# Fitting a minibinder to an acid sugar phosphatase

A surface that mixes carboxylates with exposed nonpolar side chains poses an awkward chemical problem. Covering the nonpolar groups is usually favorable, but it can strip water from the neighboring charges, which then need new partners. A 92-residue helical minibinder faced such a site on an acid sugar phosphatase from Bacilli. All structures and binding effects described here were computed, not measured.

Target sequence: MSDEKQDYKGYLVDLDGTMYMGPDPIEEAGPFIDRLRQANLPFLFLSNNSTASPQDVADKLGKMGVQAQAEEVYTSSLATVDYLNSRPGDSVYIIGESGLLDAVEEAGYKWDEDQPDFVLVGLDRKVTYEKFNIATLAIQKGAEFICTNRDTNIPTDRGMSPSAGALAAFLERATGQEPKYIGKPEATIMDKGIERLGLAKEDVAMVGDNYDTDILAGINNGIDTILVFSGLTSPEELAEKDKQPTHTINSLDDWLTDV

Starting binder: EKLSAEEIRLIKKYAYYFFMYMGDNSDLSDPNVEAKVRKAAEDVKQKLKALLGLSPNHKKADELFDGLVEEYLKYLRRKREEFLAEEAKKGQ

Here is the predicted structure of the unmutated complex.
Amino acid sequence: MSDEKQDYKGYLVDLDGTMYMGPDPIEEAGPFIDRLRQANLPFLFLSNNSTASPQDVADKLGKMGVQAQAEEVYTSSLATVDYLNSRPGDSVYIIGESGLLDAVEEAGYKWDEDQPDFVLVGLDRKVTYEKFNIATLAIQKGAEFICTNRDTNIPTDRGMSPSAGALAAFLERATGQEPKYIGKPEATIMDKGIERLGLAKEDVAMVGDNYDTDILAGINNGIDTILVFSGLTSPEELAEKDKQPTHTINSLDDWLTDV
Amino acid sequence: EKLSAEEIRLIKKYAYYFFMYMGDNSDLSDPNVEAKVRKAAEDVKQKLKALLGLSPNHKKADELFDGLVEEYLKYLRRKREEFLAEEAKKGQ
């Protein structure tokens, strides 16, 4: 373990590749989260899943042996709401599913199909031409164009189905305007997550396994980073990168129980 | 035909997303569930190679993806055995 700073007051924790690989839990994940709780260190699980509620995500983690509460899950839908709350405006048009729709409605935003202040795009597996038409015209009238995450595809039993980024690309092509992306790897979800923790940025570390989406994004946003080699990024790949994480560990067992 | 580190990461990423989807959407009581997963995996593999700009006959991509599928099928068989054992208890 490094002799460098390890006294963070809170953590942002990635899911895929850090807590689990596909449906398989990472054995060290549950114990790591337990140690954070035992040390009274707040944390948020980051999720790009705009279709699921925080409770749905927490339930899935529980089935994998990682005890989680809904308030510990920070979805791109919640980050979108936090971003909207920092902006003038109170009206929306949304292409999305219940995770995004419910979060925005609970925050008190008004539905407007003509001149909303914001057009929000998440995955909507029942999107229609008319939904795209309403969103296109609203963006052309000045609505801020926002998308929950960049992912263009999700695999299904039918192949590589489109995801939120592909729906946003439809609107981008029709309007000539790029969306603001909220979820990983964008800085917005990290910044809003840290604000939700109520901590200073220098007191928080981002824990992840993917150099591009967790580590480089954290470095570029001035957040200390902990790269765990149990996931997608190898030590050999890291050695070729110019920008290095603040810390590297072989497994989550190597953090908070230093030897 | 070699894969870049980025291509390896993307193949793994989408393979694991696919396994999560199949874990959420497969009927463990179905005796054909493994065959259905294999068929769906083949479709995903071919579409993924196209999305990444890889040849349809890219040997290294096939080896990587197919190896990940075989590991998932071991997991699937274990989960199905657990499911069937629980169903047998309900019939007691």

The binder's first helix ran across the site, its second lay against the target stretch from Asn153 to Met160, and its third reached target Pro23 and Asp24. Each round made one substitution in the template, meaning the best design so far.

## The salt bridge to target Lys60

Round 1 made D24E in the first helix, and predicted affinity stayed about the same. Binder Asp24 formed a salt bridge with target Lys60, as did the longer glutamate. A flexible lysine could probably meet a carboxylate at either distance. The template kept Asp24.

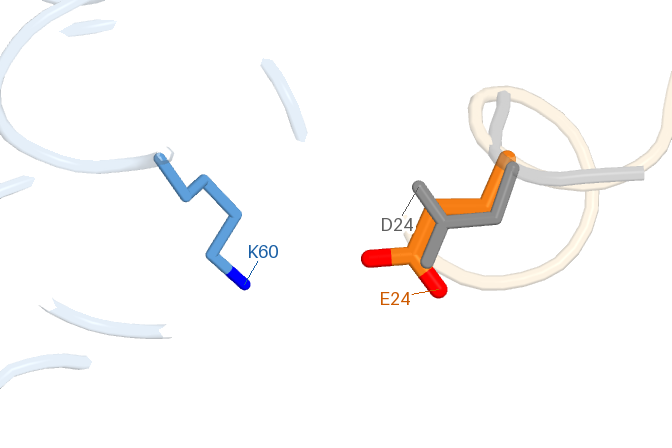
D24E beside target Lys60, with the old side chain in gray, the new one in orange and the target in blue. Throughout, dashed lines are the polar contacts of just the one model drawn; some don't hold up in repeat predictions, and the text doesn't count them.

## The second helix and the target's Asn153–Met160 stretch

L48F, in round 2, sharply decreased predicted affinity. Binder Leu48 only grazed target Met160, yet with phenylalanine there the binder could not be placed reliably on the target. So light a contact does not explain the loss, although the rigid ring may have disturbed packing within the binder. Leu48 stayed.

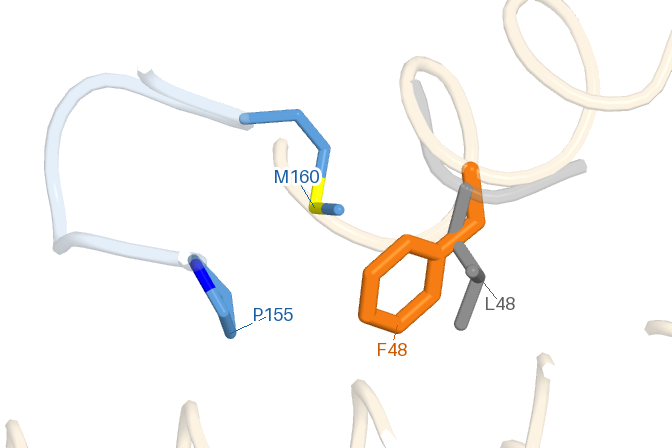
L48F with target Pro155 and Met160.

In round 3, L51T ranked far worse than the template. Binder Leu51 had rested against target Asn153 and Met160, whereas the threonine variant gave no trustworthy bound structure. Threonine is shorter, more polar and less suited to a helix, any of which could have hurt. The substitution was dropped.

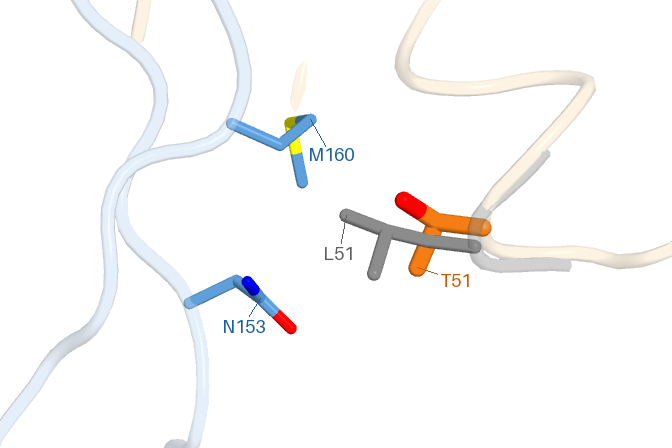
L51T with target Asn153 and Met160.

Round 4 introduced D43N, and predicted affinity increased. Binder Asp43 had no lasting contact with the target, but asparagine hydrogen-bonded to the backbone of target Arg158. Elsewhere, binder Lys13 gained contact with target Leu232. The amide can donate a hydrogen bond where a carboxylate cannot, and removing a negative charge near target Asp157 may also have helped. Asn43 entered the template.

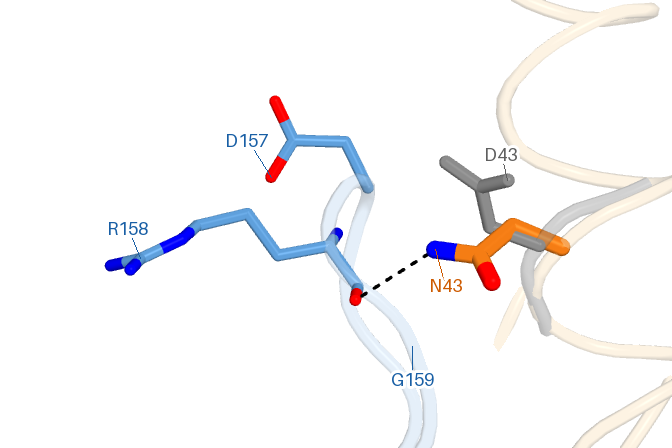
D43N with target Asp157, Arg158 and Gly159.

With L48Y in round 5, the design was far less likely to bind, by the model. Leucine's glancing contact with target Met160 gave way to a complex too uncertain to interpret. Tyrosine fared as phenylalanine had, suggesting that position 48 lacked room for an aromatic ring, with or without a hydroxyl. The template retained leucine.

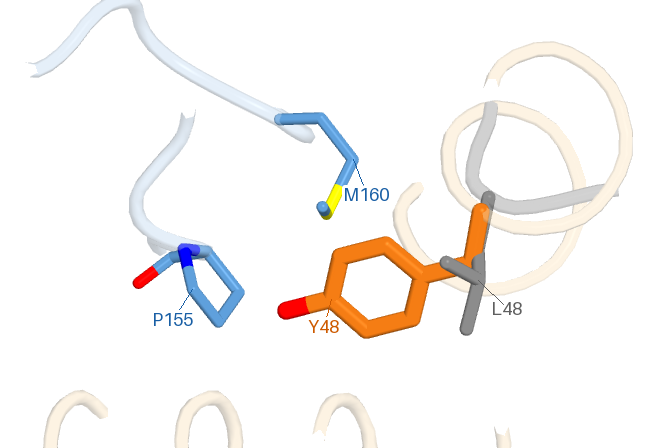
L48Y overlaid on the earlier design's pose, with target Pro155 and Met160.

## The first helix and the target's glutamate cluster

The predicted effect of A5H, in round 6, was positive. Binder Ala5 had touched only target Glu237. Histidine kept that contact, reached target Glu236 and hydrogen-bonded to target Glu240, while binder Lys13 lost its contact with target Leu232. Either broader packing or the hydrogen bond could have accounted for the gain. His5 was carried forward.

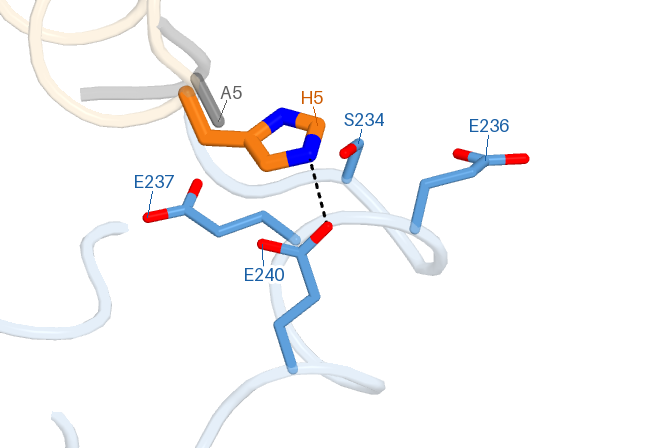
A5H with target Ser234, Glu236, Glu237 and Glu240.

Round 7 tested H5P, which was expected to reduce affinity. Proline lay against target Glu237 and Glu240 but lacked histidine's hydrogen bond and its reach to Glu236. A new contact between binder Tyr16 and target Leu232 apparently did not compensate. Proline's short reach was a plausible cause, as was the constraint it places on the backbone. His5 remained.

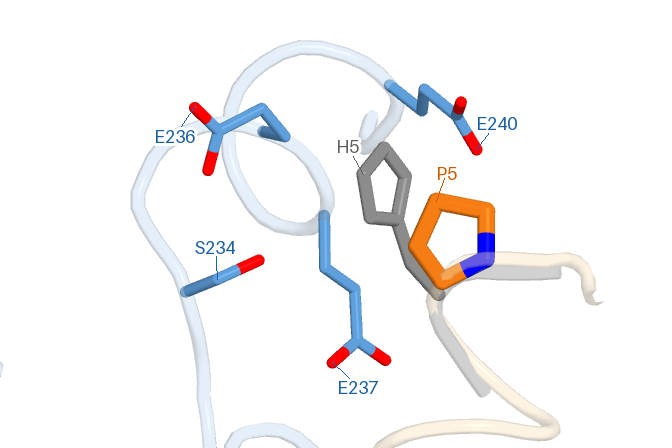
H5P with target Ser234, Glu236, Glu237 and Glu240.

## Basic side chains near target Asp24 and Met160

R78K, in the third helix, left the ranking essentially unchanged in round 8. Binder Arg78 just brushed target Asp24, and lysine made no persistent contact. The swap preserved the charge where there seemed to be little interaction to lose, and the template kept arginine.

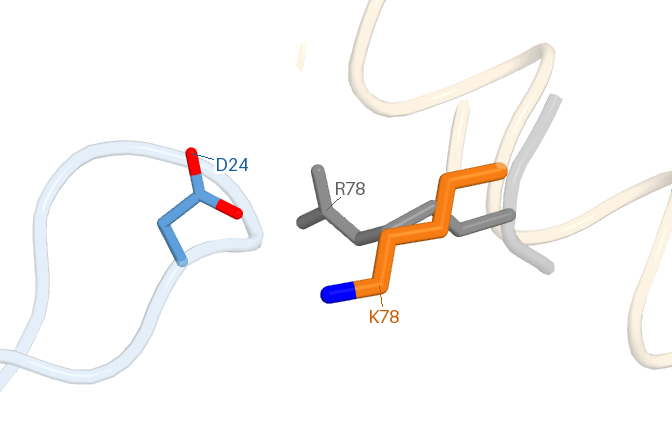
R78K with target Asp24.

In round 9, K47S increased predicted affinity. Binder Lys47, in the second helix, had leaned on target Met160. Serine fitted against both target Gly159 and Met160 and hydrogen-bonded to the Met160 backbone.

Its neighbors adjusted too. Binder Leu48 now packed against target Met160, and binder Asn43 moved its hydrogen bond to the backbone of target Asp157 while resting against Arg158. Binder Tyr14 lost contact with target Pro155. A small polar side chain may have let the helix settle more snugly against the target's exposed backbone. Ser47 joined the template.

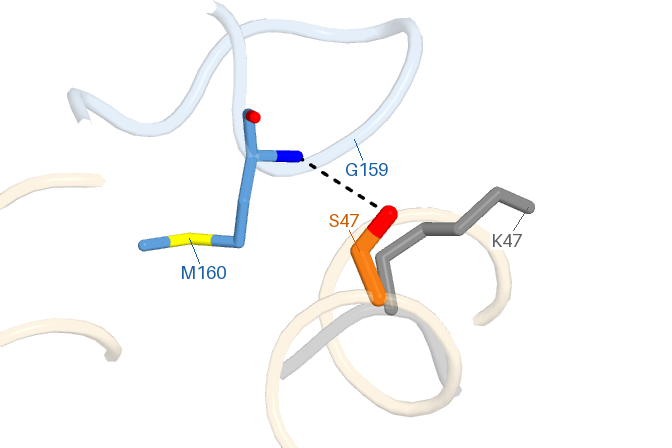
K47S with target Gly159 and Met160.

## Polar and nonpolar contacts along the first helix

Round 10 brought K13M, with no clear predicted effect. Binder Lys13 had formed a salt bridge with target Asp151 and, in this template, touched target Leu232. Methionine kept only the Leu232 contact. The bridge may have been worth little once the cost of pulling both charges away from water was paid. Lys13 was retained.

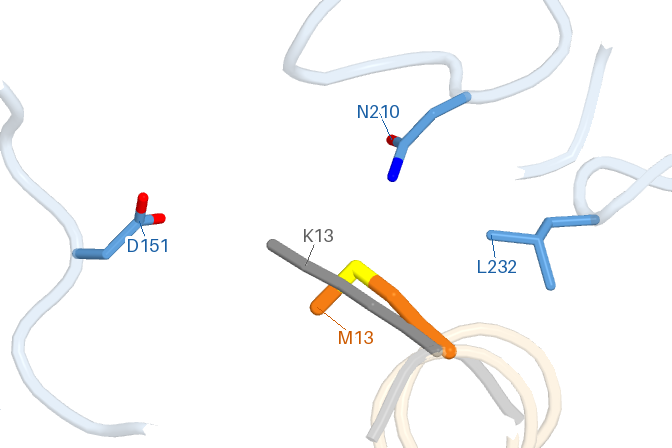
K13M with target Asp151, Asn210 and Leu232.

R9L ranked about level with the template in round 11. Binder Arg9 had salt bridges to target Asp212 and Glu237, a hydrogen bond to Asn210, and packing against Leu232 and Glu237. Leucine touched only Leu232.

However, the substitution also removed close approaches of like charges, between binder Arg9 and target Lys241 and between binder Glu6 and target Asp212. Lost attraction and relieved repulsion may have roughly canceled. Arg9 stayed.

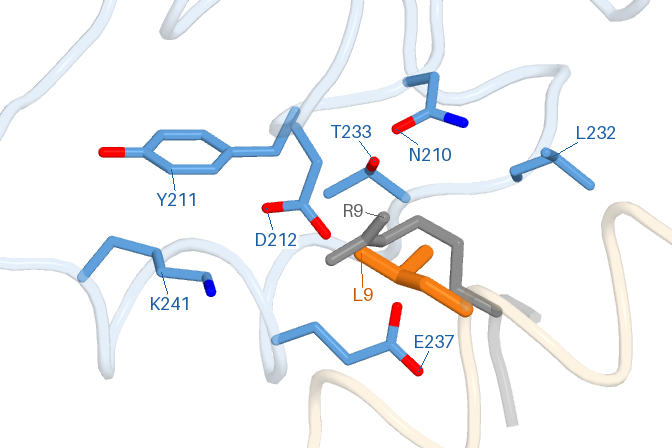
R9L with target Asn210, Tyr211, Asp212, Leu232, Thr233, Glu237 and Lys241.

In round 12, Y14F made little difference to predicted affinity. Both rings sat against target Met160, which suggested that the aromatic surface supplied the contact and the hydroxyl added little. The template kept Tyr14.

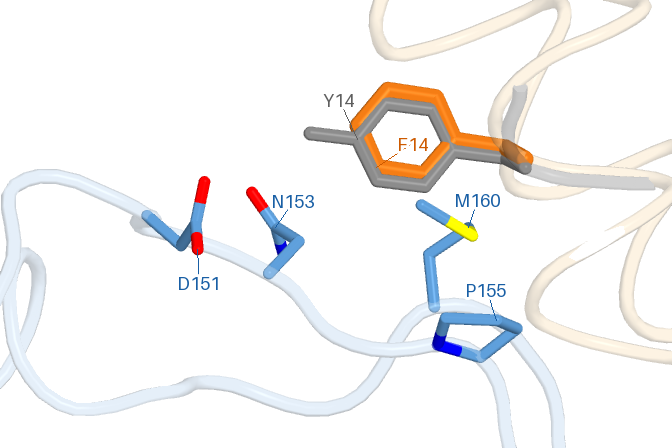
Y14F with target Asp151, Asn153, Pro155 and Met160.

Round 13 made H5L, and the predicted effect was neutral. Leucine still covered target Glu236 and Glu237 but gave up the packing and hydrogen bond to Glu240. Binder Met20 also lost contact with target Pro23.

This result argued against the hydrogen bond as the sole source of histidine's advantage. Histidine and leucine both reached Glu236, while alanine and proline did not, so reach better fitted the whole series. His5 stayed in place.

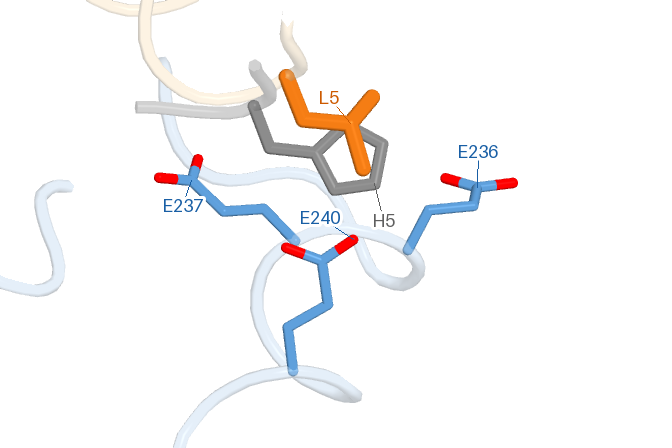
H5L with target Glu236, Glu237 and Glu240.

## The third helix and the target's Pro23 loop

After Y75K in round 14, the design was about as likely to bind as before, by the model. Binder Tyr75 had lain across target Pro23 and Asp24. Lysine left the proline but stayed against Asp24 and formed a salt bridge with it. Trading ring packing for a charge pair appeared to be an even exchange, and Tyr75 was kept.

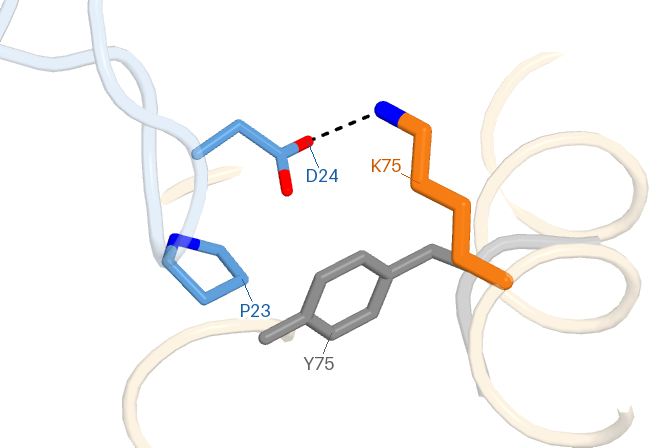
Y75K with target Pro23 and Asp24.

## The whole interface

The best design carried A5H+D43N+K47S and ranked far better than the start, with a confidently predicted interface.

Final binder: EKLSHEEIRLIKKYAYYFFMYMGDNSDLSDPNVEAKVRKAAENVKQSLKALLGLSPNHKKADELFDGLVEEYLKYLRRKREEFLAEEAKKGQ

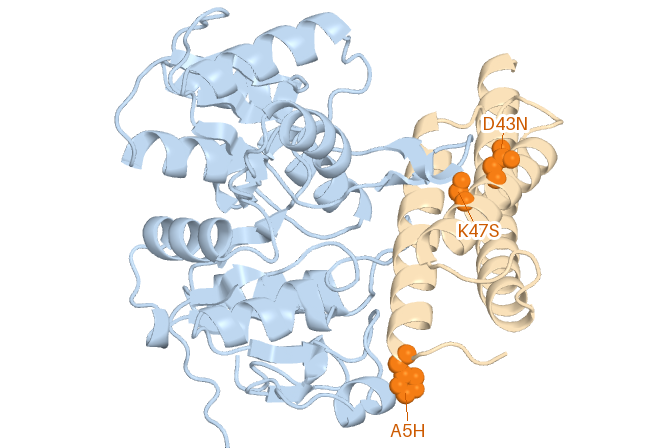
The final complex, with the target in pale blue, the binder in pale orange and the side chains of A5H+D43N+K47S as orange spheres.

Much of the modelled interface lay in the first helix. Binder Tyr16 and Met20 covered the target loop around Gly22, while binder Tyr17, Phe18, Tyr21 and Met22 lined target Pro155 to Asp157. These positions were never varied, so their importance was inferred from contacts alone.

On the second helix, the predictions favored compact, neutral side chains that could hydrogen-bond to the target's backbone, namely Asn43 and Ser47, alongside leucines at 48 and 51 against target Met160. At binder position 5, they favored enough length to reach target Glu236, whether from histidine or leucine. Individual salt bridges seemed to matter less, since removing them at binder position 9 or 13, or adding one at 75, barely moved the ranking. The choices to avoid, by the model, were proline at 5 and, above all, phenylalanine or tyrosine at 48 and threonine at 51.